# Designing an antibody Fv against an Arm DNA-binding domain

The surface this binder covers is mostly helical, with exposed hydrophobic side chains set among charged and polar ones. It belongs to an Arm DNA-binding domain-containing protein from the Solemya velum gill symbiont. All structures and outcomes here are computed, and experiments might show different effects.

Target sequence: MGSYPDGEGLYLQITKTGAKSWFYRYEVGGKGRKKGLGAYPTITLEKARTAAHECRLLRQQGLDPIDYAKQLEEKR

Starting Fv: VH: QVQLQQSGAELVKPGASVKISCKASGVDSDLPMLNWVKQRPGKGLEWIGQIIDFIGKINYNGKFKGKATLTADKSSSTAYMQLSSLSSEDSAVYFCARFDFALFSEMTDYWGQGTSVTVSS VL: DIQMTQTTSSLSASLGDRVTISCRASQDISKSLNWYQQKPDGTVKLLIYYAKNLESGVPSRFSGSGSGTDYSLTISNLEQEDIATYFCQQIGSKPWTFGGGTKLEIK

The prefixes H: and L: mark the binder's heavy and light chains, and unprefixed residues belong to the target. Numbering is sequential along each chain and follows no antibody scheme.

At the start, CDR-H3 lies against the target helix carrying Glu54, Leu57 and Leu58. CDR-H2 covers Leu63, Tyr68 and Gln71, while the light chain reaches Glu46, His53 and Gln60. Each trial modifies the incumbent, the best design so far, and is compared with it.

## Trial 1: H:L103F + L:S32N

This pair is predicted to be damaging. In the incumbent, H:Leu103 rests against Glu54 and Ala69, and L:Ser32 hydrogen-bonds to His53. Both replacements are larger and may crowd these sites, but the variant has no reliable placement to confirm that. The starting design stays.

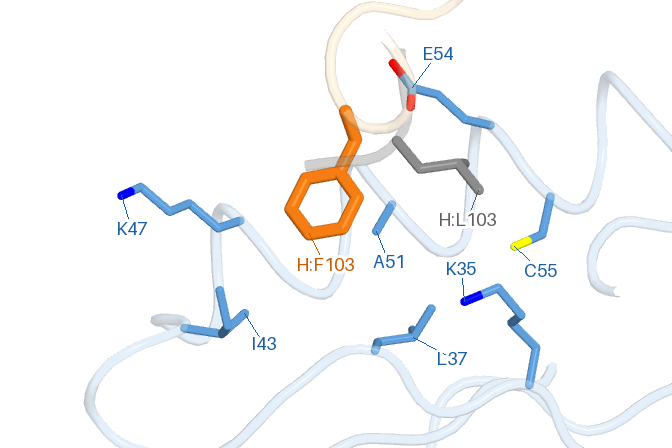
H:L103F near Ala51, Glu54 and Cys55, with the old side chain gray, the new one orange and target residues blue. Each close-up shows one of several predicted models, with close polar atoms joined by dashes; only those that persist from model to model count as bonds in the text.

## Trial 2: H:F101W + L:G92L

The modelled interaction gets weaker. H:Phe101 normally covers Glu54, Leu57, Leu58 and Tyr68, and the backbone of L:Gly92 hydrogen-bonds to Gln60. Tryptophan may be too broad, or leucine may disfavor a backbone shape open to glycine. How the variant docks is uncertain.

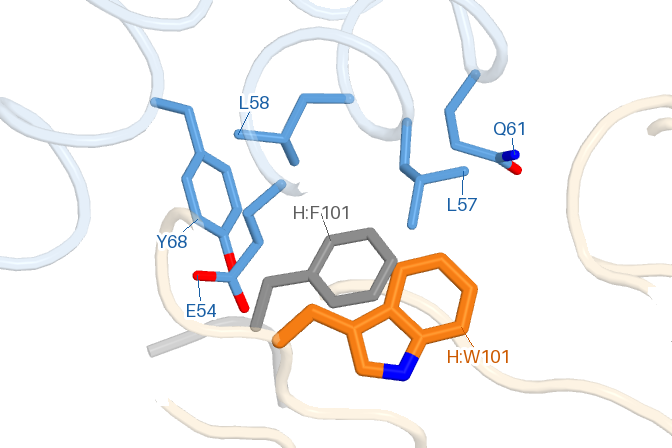
H:F101W, overlaid on the incumbent's pose, with Glu54, Leu57, Leu58 and Tyr68.

## Trial 3: H:I52V + H:K57T

These substitutions are expected to reduce affinity. H:Ile52 sits against Gln61 and Leu63, while H:Lys57 only grazes Gln61 and Gly62. Shortening both could loosen CDR-H2's hold on this corner, though no dependable pose emerges.

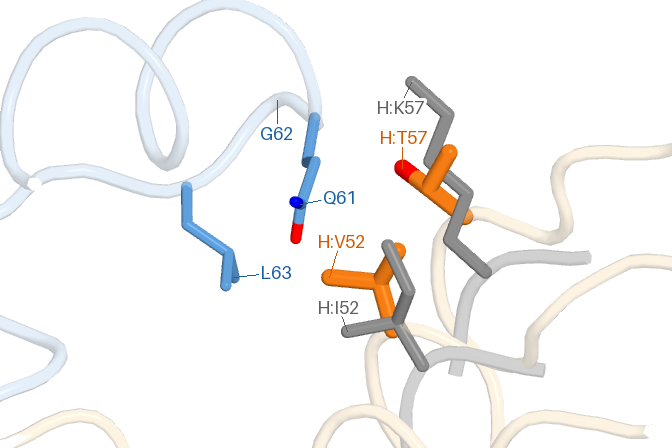
H:I52V + H:K57T beside Gln61, Gly62 and Leu63.

## Trial 4: H:L31M + L:S30R

The combination is predicted to be advantageous and becomes the incumbent. L:Ser30 merely brushes His53, whereas the longer, positive arginine forms a salt bridge with Glu8, despite lying near the equally positive Arg56. Neither residue at H:31 contacts the target steadily.

Elsewhere, H:Leu103 gains a backbone hydrogen bond to Glu54, and an unfavorable approach of H:Arg98 to Lys75 disappears. The salt bridge plausibly helps, but its share is not isolated.

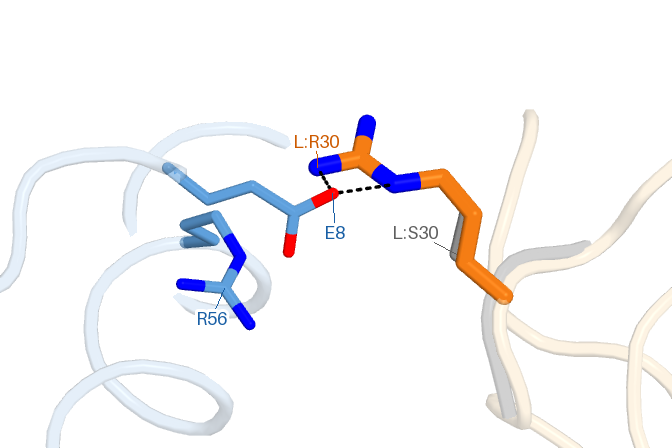
L:S30R with Glu8 and Arg56.

## Trial 5: H:F101V + H:F104Q

Here the modelled interaction gets much weaker. H:Phe101 covers the patch around Leu57 and Leu58, and H:Phe104 lies against Leu37 and Ala51. Exchanging these rings for a small valine and a polar glutamine probably sacrifices hydrophobic burial, although the new contacts cannot be established.

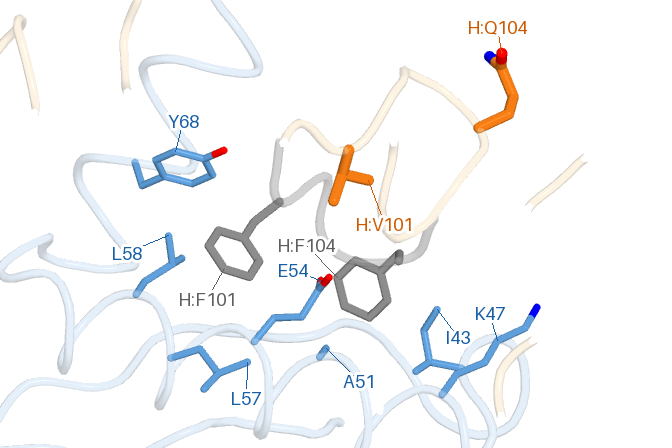
H:F101V + H:F104Q, overlaid on the incumbent's pose, with Ala51, Leu57, Leu58 and Tyr68.

## Trial 6: H:F104D + L:S32N

A large reduction in affinity is expected. Aspartate would bring a charge to the nonpolar Leu37 and Ala51, where shedding water is costly. Asparagine could also disturb L:Ser32's hydrogen bond to His53. Without a trustworthy pose, both explanations remain inferences.

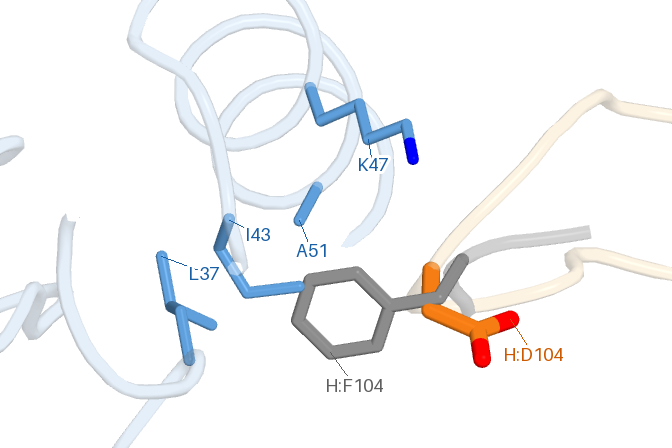
H:F104D near Leu37, Ile43 and Ala51.

## Trial 7: H:K57H + H:F104V

This variant is predicted to be severely damaging. The incumbent's H:Lys57 touches Gly62, and its H:Phe104 meets Leu37 and Ala51. Valine keeps position H:104 nonpolar, so size or shape may matter too. However, the histidine could contribute, and the binder's placement is unresolved.

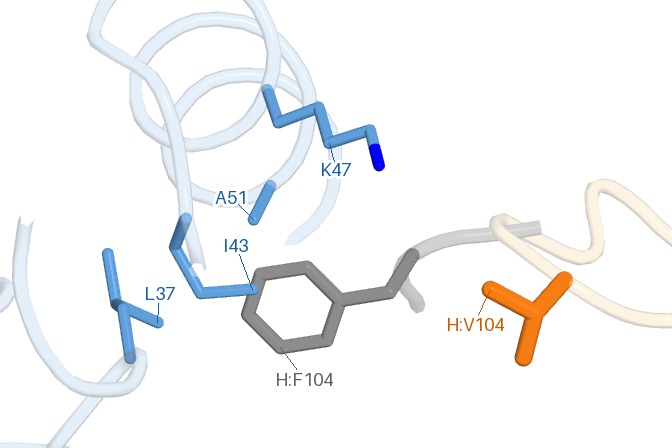
H:F104V, overlaid on the incumbent's pose, with Leu37, Ile43 and Ala51.

## Trial 8: H:F54P + H:M107L

The modelled interaction gets stronger, and both substitutions are carried forward. H:Phe54 by now contacts only Gln71, whereas the compact proline nestles against Tyr68, Gln71 and Lys75. H:Asp53 also gains a salt bridge with Lys75, and H:Asn59 a hydrogen bond to the backbone of Gln61.

Proline restricts the backbone and may shape CDR-H2 to suit this helix. Position H:107 has no lasting target contact before or after, but an indirect effect remains possible.

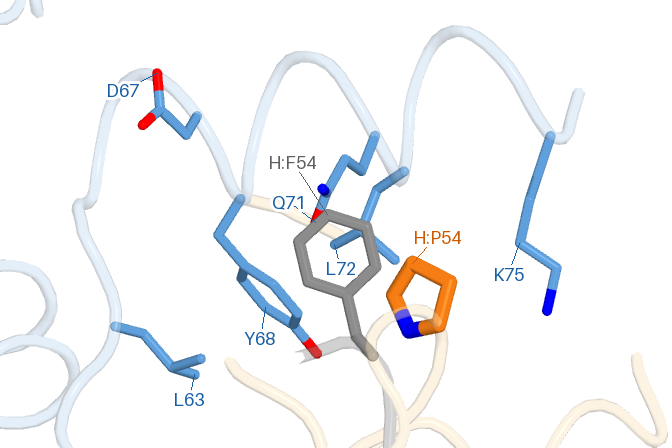
H:F54P with Tyr68, Gln71, Leu72 and Lys75.

## Trial 9: H:P32I + L:R30W

Together these are expected to reduce affinity sharply. In the incumbent, H:Pro32 only skims Tyr68, and L:Arg30 now makes just slight contact with Glu8 and His53. Such light contacts do not explain the result, and the variant docks ambiguously. Losing proline's rigidity or arginine's charge could be responsible.

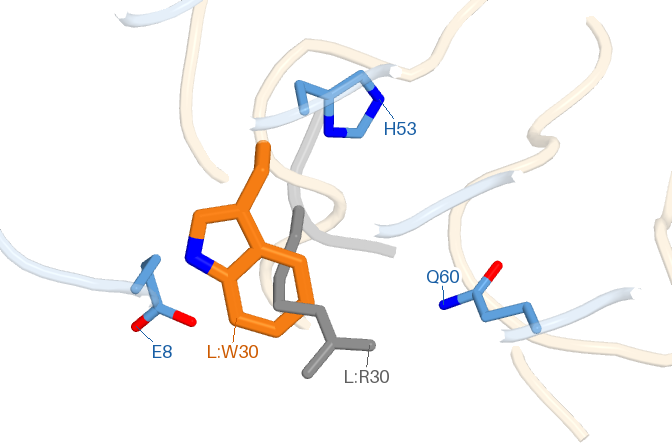
L:R30W near Glu8, His53 and Gln60.

## Trial 10: H:P32N + H:K57P

The pair is predicted to be highly damaging. It removes the proline beside Tyr68 and introduces another where H:Lys57 meets Gly62. No credible pose results, but moving a backbone constraint could distort either loop. Both replacements of H:Pro32 accompany large losses, which hints at a structural role.

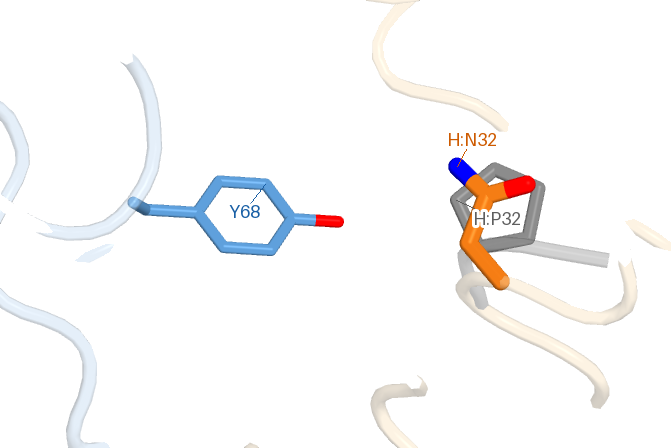
H:P32N, overlaid on the incumbent's pose, with Tyr68.

## Trial 11: H:M33Y + H:F104Y

The modelled interaction weakens greatly. H:Met33 lies against Tyr68, while H:Phe104 now contacts Lys35, Leu58 and Ala69 and hydrogen-bonds through its backbone to Arg76. A rigid ring at H:33 may not fit, or the added hydroxyl at H:104 may lack a partner. The variant's pose is too uncertain to tell.

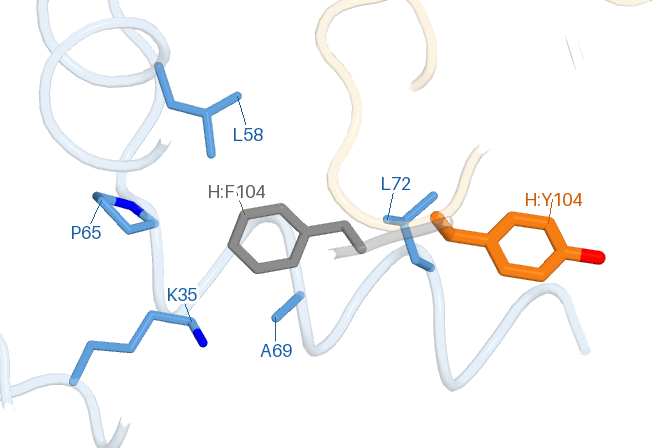
H:F104Y near Lys35, Leu58, Ala69 and Leu72.

## Trial 12: H:A102L + L:K31R

These substitutions are expected to enhance affinity greatly, and they give the new incumbent. L:Lys31 hardly reaches His53, but arginine forms a salt bridge with Glu46, despite nearby Arg49. The charge is unchanged, so the reach and shape of the guanidinium group may be what suits this site.

H:Leu102 keeps alanine's backbone hydrogen bond to Glu54, and the contacts reveal no benefit from its larger side chain. H:Ile52 and H:Lys57 settle against Gln61, and H:Pro54 against Leu72, while L:Ser32 loses its bond to His53. Neither substitution can take sole credit.

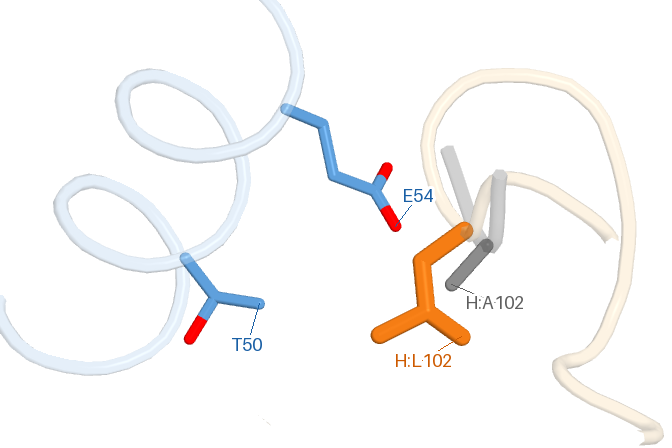
H:A102L beside Thr50 and Glu54.

## Trial 13: H:I52V + L:R31Y

A steep fall in affinity is expected. Valine retains H:Ile52's contacts with Gln61 and Leu63 but loses Tyr68. The uncharged L:Tyr31 gives up the Glu46 salt bridge and finds no stable partner. The binder shifts, with H:Asp53 and H:Pro54 also losing Tyr68, and new contacts elsewhere apparently fail to compensate.

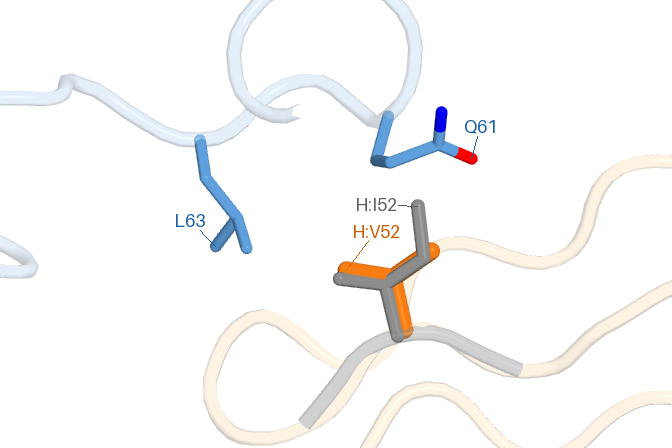
H:I52V with Gln61 and Leu63, the old binder overlaid on the new pose.

## Trial 14: H:F104L + L:K94H

This combination is predicted to be strongly damaging. H:Phe104 now sits among Leu58, Tyr68, Ala69 and Leu72, whereas leucine only grazes Glu54, suggesting that it cannot fill the ring's space. At L:94, histidine contacts Gln61 where lysine contacted Gln60. H:Pro54 also comes away from Tyr68 and Leu72.

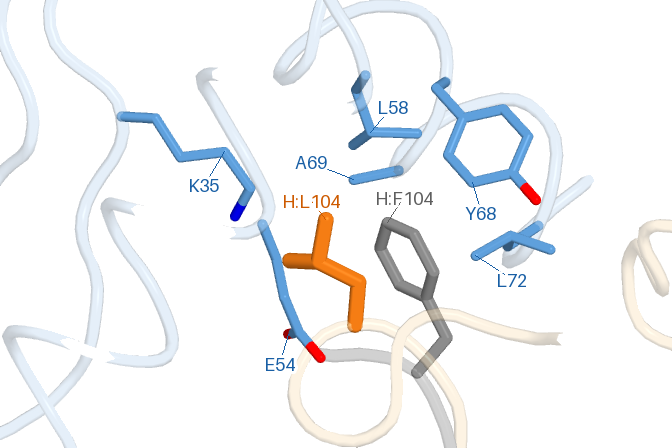
H:F104L with Glu54, Leu58, Tyr68, Ala69 and Leu72.

## Trial 15: H:K57R + H:F101L

The pair is predicted to be tolerated, with no clear change, so the incumbent stays. Leucine preserves H:Phe101's contacts with Glu54 and Leu58 but loses Leu57. At H:57, arginine touches Gly62 instead of Gln61, and L:Lys94 gains a hydrogen bond to the backbone of Gln60. Small gains and losses may cancel.

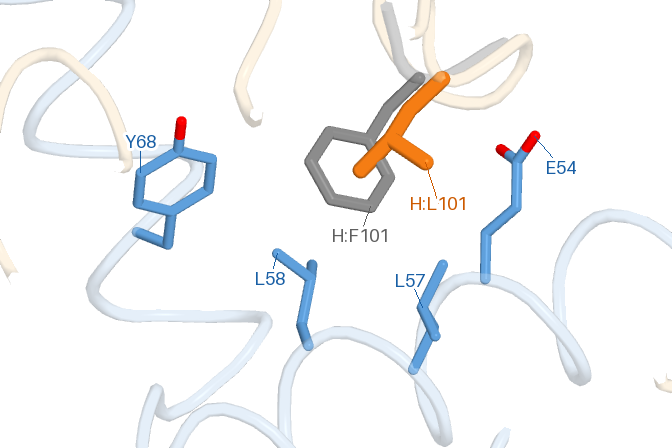
H:F101L with Glu54, Leu57, Leu58 and Tyr68.

## Trial 16: H:F101L + L:S93G

With this pairing, the modelled interaction gets weaker. H:Leu101 again keeps Glu54 and Leu58 while losing Leu57. Serine and glycine at L:93 both just brush Gln60, and L:Asn53 loses a hydrogen bond to Glu46. Glycine might loosen CDR-L3, or H:K57R might have masked a cost of leucine in trial 15.

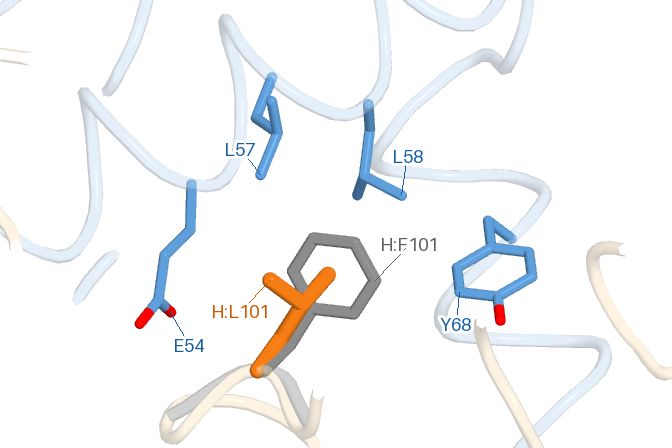
H:F101L beside Glu54, Leu57, Leu58 and Tyr68.

## Trial 17: H:F104L + L:S93G

These substitutions are expected to reduce affinity substantially. Leucine trades H:Phe104's close fit for glancing contacts with Lys35, Glu54, Leu58 and Ala69, while L:93 remains marginal at Gln60. H:Pro54 loses Leu72 again. H:F104L accompanies a large loss with two different partners, making the missing ring the likeliest cause.

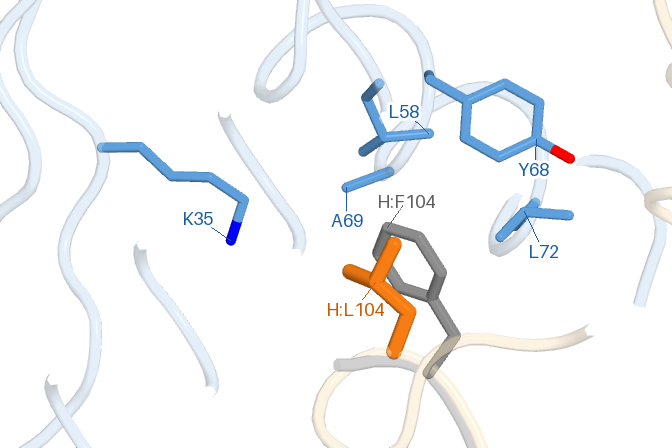
H:F104L with Leu58, Tyr68, Ala69 and Leu72.

## Trial 18: L:Y50S + L:K94N

The modelled interaction becomes far weaker. L:Tyr50 spreads across Arg49, Thr50 and His53 and hydrogen-bonds to Arg56, whereas serine scarcely reaches His53. A hydroxyl without the ring seems insufficient. L:Asn94 exchanges lysine's contact with Gln60 for a hydrogen bond to Gln61, and several heavy-chain contacts disappear. The incumbent is retained.

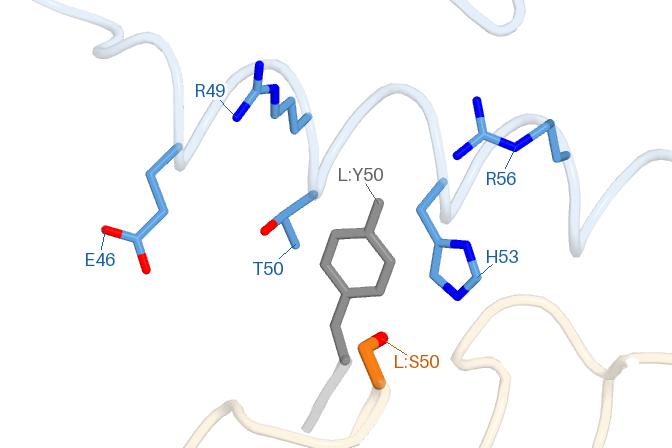
L:Y50S with Arg49, Thr50, His53 and Arg56.

## The resulting design

The best design comes from trial 12 and carries H:L31M + H:F54P + H:A102L + H:M107L + L:S30R + L:K31R. It is expected to have much higher affinity than the start, although confidence in its modelled interface is only moderate.

Final Fv: VH: QVQLQQSGAELVKPGASVKISCKASGVDSDMPMLNWVKQRPGKGLEWIGQIIDPIGKINYNGKFKGKATLTADKSSSTAYMQLSSLSSEDSAVYFCARFDFLLFSELTDYWGQGTSVTVSS VL: DIQMTQTTSSLSASLGDRVTISCRASQDIRRSLNWYQQKPDGTVKLLIYYAKNLESGVPSRFSGSGSGTDYSLTISNLEQEDIATYFCQQIGSKPWTFGGGTKLEIK

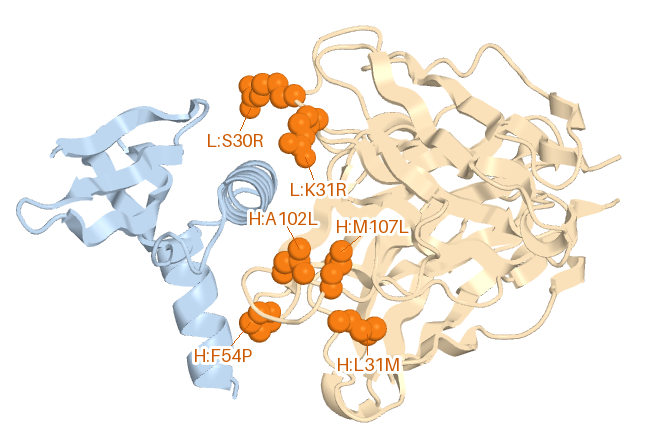
The final complex, with the target pale blue, the binder pale orange and side chains that differ from the start as orange spheres.

## What this target wants from a binder

The predictions favor a hydrophobic center, with phenylalanine at H:104 against Leu58, Tyr68, Ala69 and Leu72. Every variant replacing that ring fares much worse. H:101 covers Leu57 and Leu58 and seems more forgiving, since leucine is tolerated in one pairing. Alongside, the backbones of H:Leu102 and H:Leu103 hydrogen-bond to Glu54.

In CDR-H2, the models favor isoleucine at H:52, reaching Leu63 and Tyr68, and proline at H:54 against the helix bearing Gln71 and Leu72. On the light chain, they favor arginines at L:30 and L:31, facing Glu8 and Glu46, and tyrosine at L:50 across Thr50 and His53.

They argue against shrinking H:Ile52, H:Phe104 or L:Tyr50, putting polar groups at H:104, replacing the arginines with aromatics, or removing H:Pro32. Because every trial changes two residues, these preferences remain inferences about individual positions.